The target is the osmotically-inducible protein OsmY from Paraburkholderia.

Target sequence: MKWDEALLQKVEQSLRSDARIDARQIRVHVHSGVVTLTGTVPNALQKQSVEQVLRGIVDCRALVMELALEPASGYVKSDEMLAARIVAALSQVMHLPVDRVRVETERGCVTLTGWVDTEKQRHAVDMLVGRMEGVVGVSNRLAVCEPPAADVAAQIAQTLSERLQREIESISVDTHDGVVTLAGTVGSLDEKRAACFAASQVQGVRQVVDRLGVA

Starting minibinder: MIKFTIEFDKDGNISLDPIVDDDSEEALELALKTFYKVVRNFVTDKQKEQFDKLFEELVEELFN

Every structure and binding outcome here is predicted by computation, not measured.

Step 1 swaps the binder's phenylalanine 4 to tyrosine, phenylalanine 35 to valine and threonine 44 to aspartate, and the binder is predicted to hold the target less firmly. Originally, Phe4 makes a backbone hydrogen bond with target Val173, Phe35 rests against that valine from the first helix, and loop residue Thr44 grazes target Leu160. The variant cannot be placed reliably, and no single swap can be blamed.

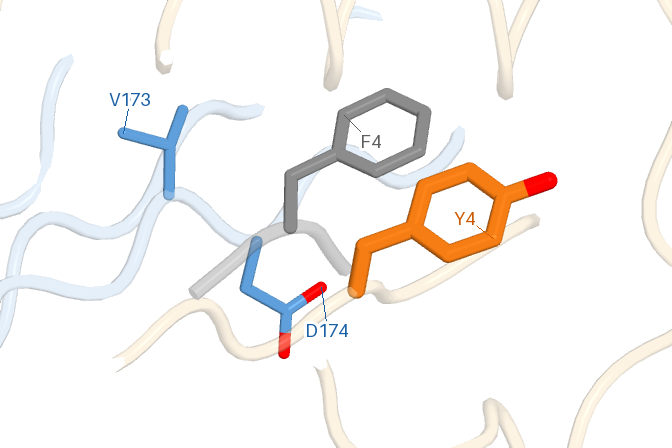
Phenylalanine 4 to tyrosine on the earlier pose, with the old side chain gray, the new one orange, and target Val173 and Asp174 blue. The close-ups each come from a single predicted structure, whose polar contacts are dashed; only those that persist from model to model count as bonds in the text.

Step 2 changes lysine 10 to phenylalanine, and predicted engagement falls below the running best, still the starting design. This loop lysine lightly touches target Leu164, Arg166 and Glu167. An aromatic ring may suit that largely charged neighborhood poorly, though the variant gives no dependable pose to check.

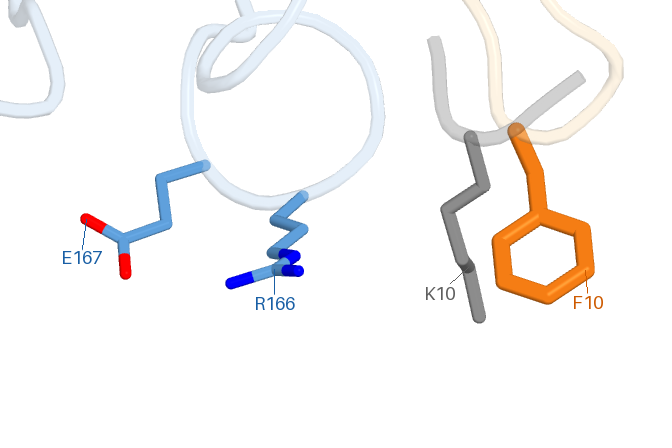
Lysine 10 to phenylalanine, near target Arg166 and Glu167.

In step 3, the variant with phenylalanine 4 to leucine and leucine 30 to aspartate falls far short of the running best in predicted binding. Leu30, on the first helix, lies against target Thr175 and Gly204. Aspartate would put a charge into that contact, a plausible cost, but the new placement is uncertain and this step alone cannot separate the swaps.

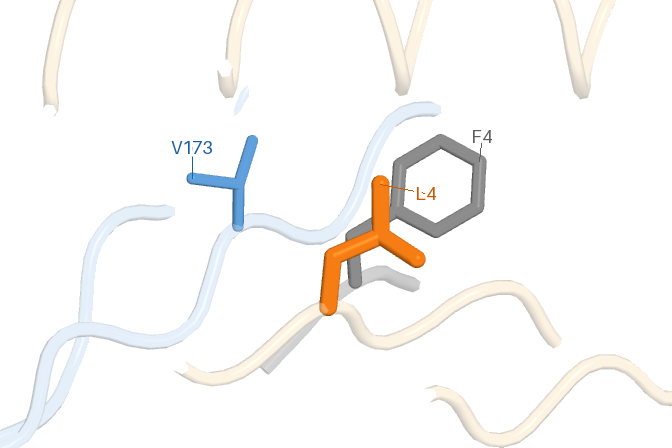
Phenylalanine 4 to leucine, beside target Val173.

Step 4 swaps phenylalanine 4 to leucine alone, which boosts predicted binding and becomes the running best. This strand position keeps its backbone hydrogen bond with target Val173, while binder Thr44 settles against target Leu160. The smaller side chain may let the binder seat better. We can also infer that Asp30 was the liability in step 3.

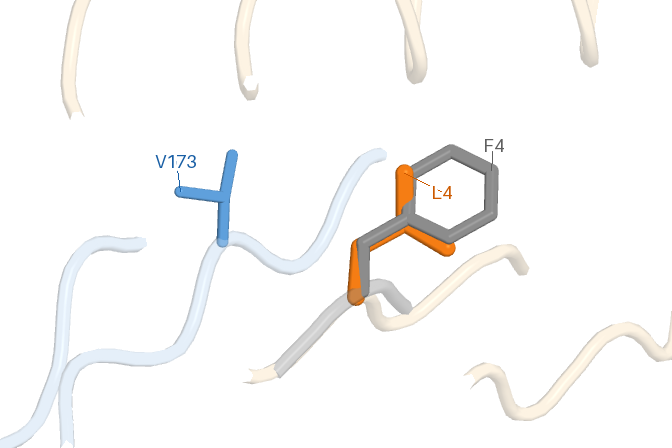
Phenylalanine 4 to leucine as a single swap, with target Val173.

With leucine 4 to proline, glutamate 7 to asparagine and phenylalanine 42 to valine, the step 5 binder is expected to hold far less firmly. No reliable pose emerges, but chemistry suggests two suspects. Proline lacks the amide hydrogen used in strand pairing, and valine is much smaller than Phe42, which reaches from the first helix to target Ile171, Val186, Glu191 and Ala195.

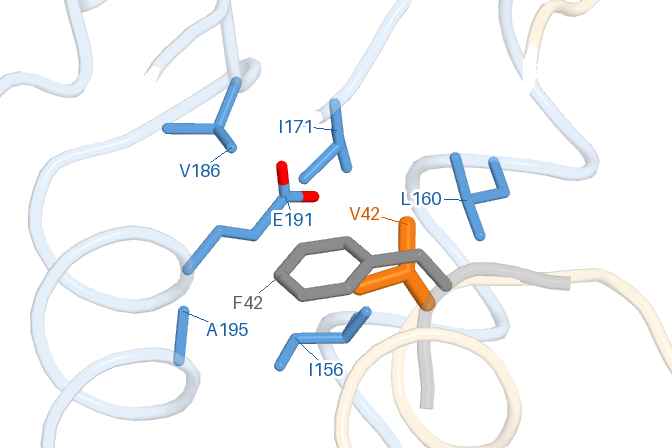
Phenylalanine 42 to valine on the earlier pose, among target Ile171, Val186, Glu191 and Ala195.

Step 6, aspartate 22 to asparagine, reduces modelled engagement relative to the running best. Neither residue makes steady target contact from this loop, yet the pose shifts. Binder Ile2 loses a hydrogen bond to target Thr175, and binder Val38 leaves target Val173 and Leu182. Those losses fit the outcome, although the contacts do not explain how the swap causes them.

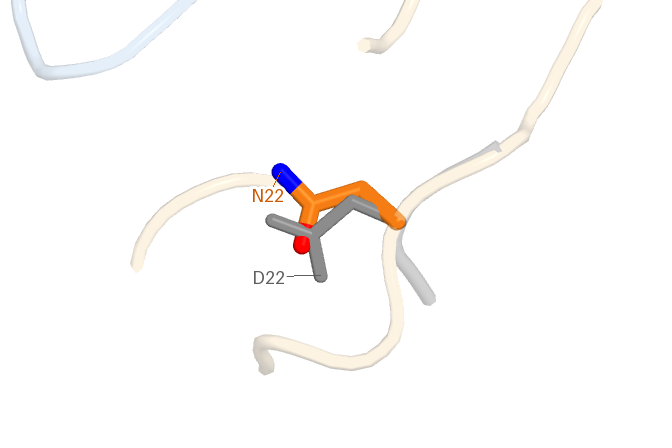
Aspartate 22 to asparagine, with the old binder laid onto the new pose and no target residue close enough to draw.

Step 7 pairs isoleucine 2 to valine with aspartate 22 to asparagine, and its predicted binding underperforms the running best. Val2 retains backbone pairing with target Thr175, but the additional hydrogen bond there disappears, as do the same Val38 contacts. Asn22 alone produced these losses, so we cannot assign them to valine.

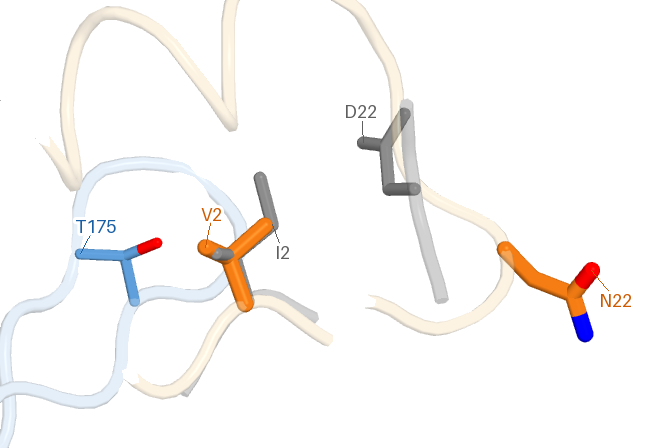
Isoleucine 2 to valine and aspartate 22 to asparagine, with target Thr175.

Step 8 swaps leucine 4 to lysine, aspartate 9 to glutamate and glutamine 47 to isoleucine, severely impairing predicted binding. Of the original residues, only Leu4 steadily contacts the target, pairing with its Val173. Lysine could supply the same backbone bond, so its charge may be the difficulty, but the swaps are confounded and the pose unresolved.

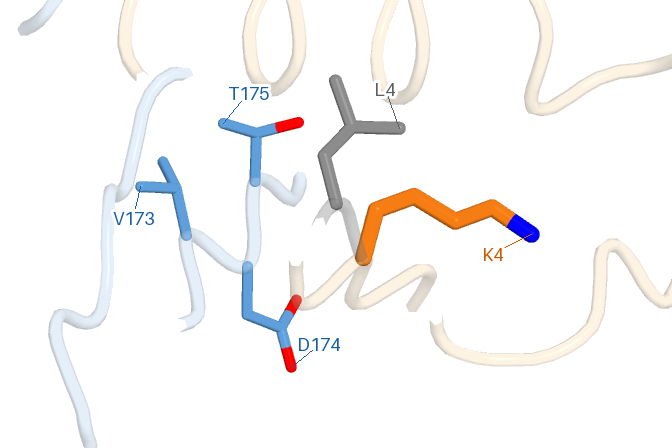
Leucine 4 to lysine on the earlier pose, beside target Val173, Asp174 and Thr175.

With phenylalanine 42 to lysine in step 9, the binder is predicted to grip far less firmly. In a shifted pose, lysine forms salt bridges with target Glu169 and Glu191 and still meets Ile171, but gives up the ring's packing against Val186 and Ala195. Elsewhere, contacts are both gained and lost. New salt bridges apparently cannot repay the loss of a large hydrophobic group here.

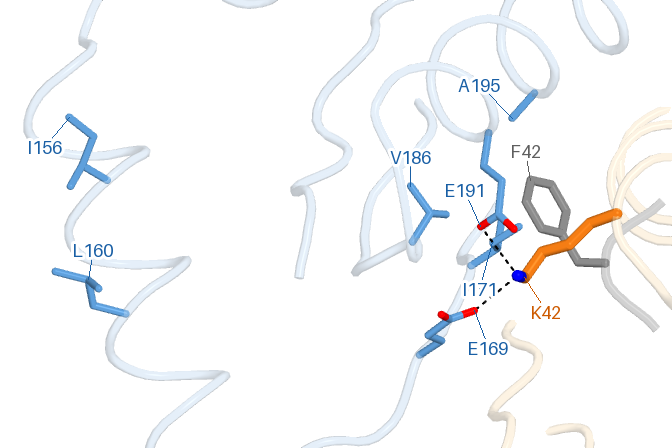
Phenylalanine 42 to lysine, among target Glu169, Ile171, Val186, Glu191 and Ala195.

Step 10 combines methionine 1 to glycine, asparagine 41 to leucine and valine 43 to leucine, and computed engagement is comparable to the running best. Leu41 gains packing against target Ala194, while binder positions 1, 38 and 44 lose theirs against target Asp174, Val173 and Leu160, respectively. Gains and losses may cancel, and the variant is not carried forward.

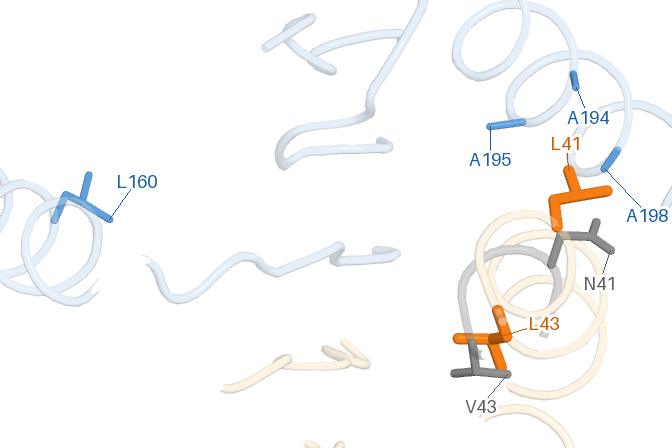
Asparagine 41 to leucine and valine 43 to leucine, near target Leu160, Ala194, Ala195 and Ala198.

The step 11 variant, with leucine 4 to tyrosine, phenylalanine 8 to tryptophan and leucine 30 to glutamate, trails far behind the running best in predicted binding. Strand residue Phe8 pairs with target Glu169 and leans on Ile168. Larger rings might crowd the strand, and Glu30 would put a charge near target Gly204, but without a trustworthy pose both explanations remain guesses.

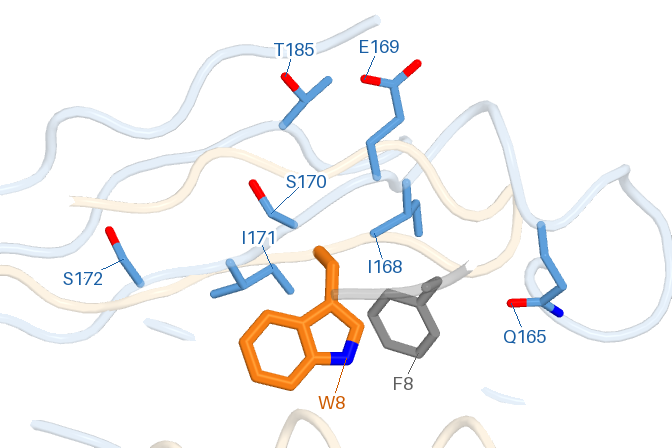
Phenylalanine 8 to tryptophan on the earlier pose, near target Ile168, Glu169 and Ser170.

Step 12 swaps methionine 1 to glycine, isoleucine 2 to valine and valine 39 to alanine, which improves predicted binding, so all three join the running best. Gly1 only brushes the target, Val2 keeps backbone pairing with target Thr175, and helix position 39 has no steady target contact before or after. These contacts do not explain the gain, and no swap earns individual credit.

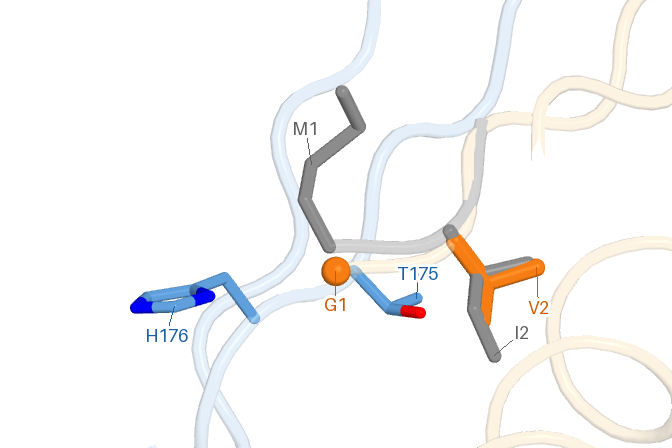
Isoleucine 2 to valine and methionine 1 to glycine near target Thr175 and His176, with the old binder laid onto the new pose.

With phenylalanine 35 to methionine in step 13, the modelled hold is far weaker. Phe35 sits against target Val173, whereas the variant finds no convincing placement. Methionine is also hydrophobic, so the ring's bulk and rigid shape probably matter.

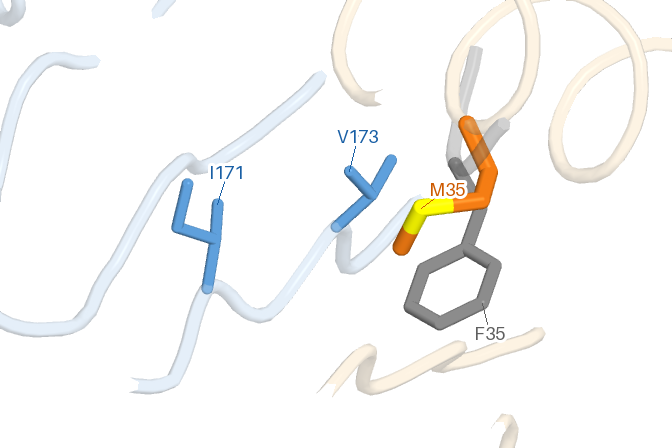
Phenylalanine 35 to methionine, beside target Ile171 and Val173.

Step 14, phenylalanine 55 to aspartate, sharply reduces predicted engagement. Phe55 lies on the second helix without steady target contact, yet the variant cannot be positioned reliably. A reasonable inference is that the ring supports the binder's own fold, which a small charged residue would disturb.

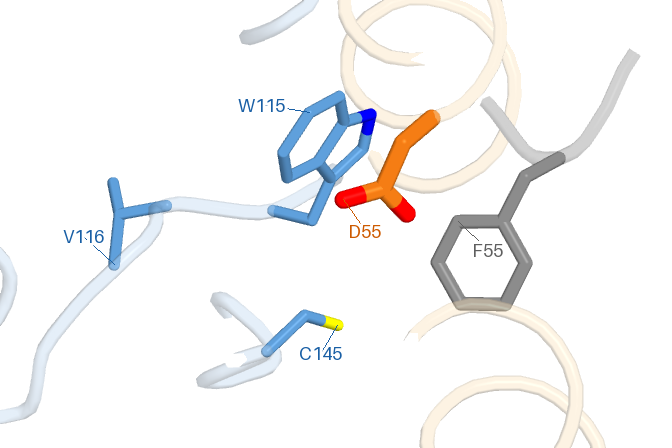
Phenylalanine 55 to aspartate on the earlier pose, with target Trp115, Val116 and Cys145.

In step 15, the variant with arginine 40 to tyrosine and asparagine 41 to leucine outperforms the running best in predicted binding and replaces it. Position 40 makes no steady target contact either way. Where Asn41 only skimmed the surface, leucine nestles against target Ala153 and Ala194, a sensible nonpolar match. Binder Phe8 also gains contact with target Arg166 and Ile168, and binder Phe42 with Ile168. Still, Leu41 brought no net gain with other partners in step 10, so credit belongs to the pair.

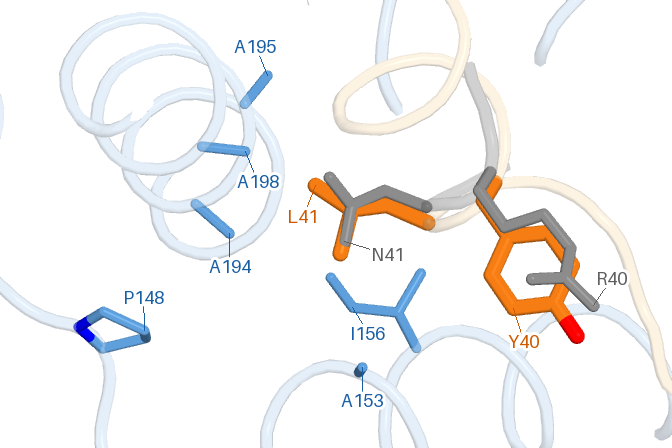
Asparagine 41 to leucine and arginine 40 to tyrosine, near target Ala153, Ile156, Ala194 and Ala198.

Step 16 swaps alanine 27 to glutamate, leaving predicted binding about the same. Alanine had no steady target contact, while glutamate reaches from the first helix to target His176 and hydrogen-bonds to the backbone of Asp177. The cost of stripping water from a carboxylate may offset these contacts. The running best keeps alanine.

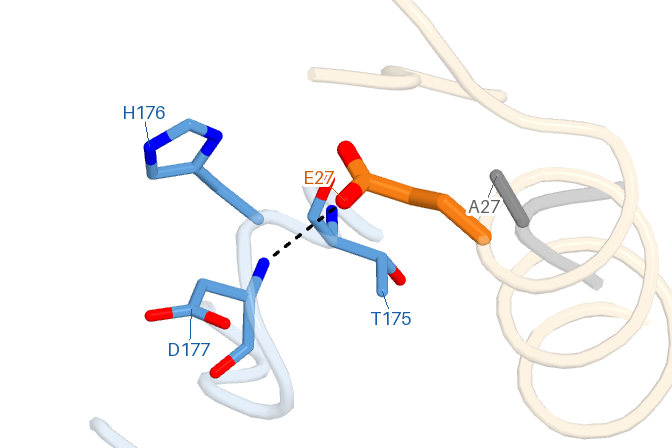
Alanine 27 to glutamate, beside target Thr175, His176 and Asp177.

With isoleucine 6 to valine, glutamate 7 to glutamine and phenylalanine 42 to isoleucine, the step 17 binder is predicted to hold far less firmly. Strand positions 6 and 7 keep their contacts. Phe42, however, touched target Ile156, Leu160, Ile168, Ile171, Val186, Glu191 and Ala195, and isoleucine retains only Ile171. Binder Phe8 loses packing too. The missing ring is the likeliest cause, though it is not isolated here.

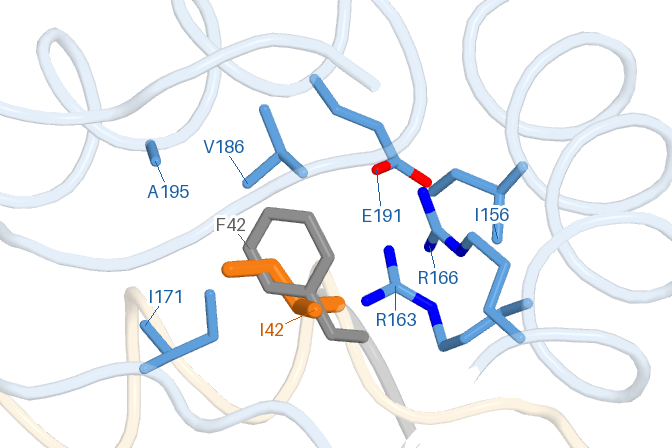
Phenylalanine 42 to isoleucine, among target Ile156, Ile171, Val186, Glu191 and Ala195.

The overall best comes from step 15 and carries Gly1, Val2, Leu4, Ala39, Tyr40 and Leu41. Its interface is modelled with confidence, and its predicted binding is far better than the starting design's.

Final sequence: GVKLTIEFDKDGNISLDPIVDDDSEEALELALKTFYKVAYLFVTDKQKEQFDKLFEELVEELFN

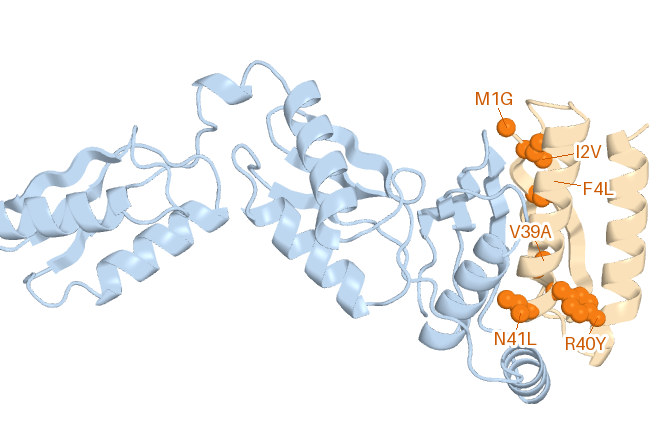
The final complex, with the target pale blue, the binder pale orange and side chains that differ from the start as orange spheres.

The predictions favor a binder strand whose positions 2, 4, 6 and 8 pair through the backbone with target Thr175, Val173, Ile171 and Glu169. The best design has hydrophobic side chains at all of these, with leucine preferred over phenylalanine at 4. Alongside, the first helix covers a largely nonpolar surface. Binder Leu30 meets target Thr175 and Gly204, binder Thr34, Phe35 and Val38 gather around target Val173, and binder Leu41, introduced with Tyr40, reaches target Ala153 and Ala194. Phenylalanine is favored at 35 and at 42, where it fills the hydrophobic patch around target Ile171 and Val186.

The predictions argue against replacing those rings, putting charge at 30, 42 or 55, and, less certainly, placing proline, lysine or tyrosine at 4. They also prefer Lys10 to phenylalanine and Asp22 to asparagine, despite little or no target contact there. Overall, they favor intact strand pairing and well-fitted hydrophobic packing over added polar contacts.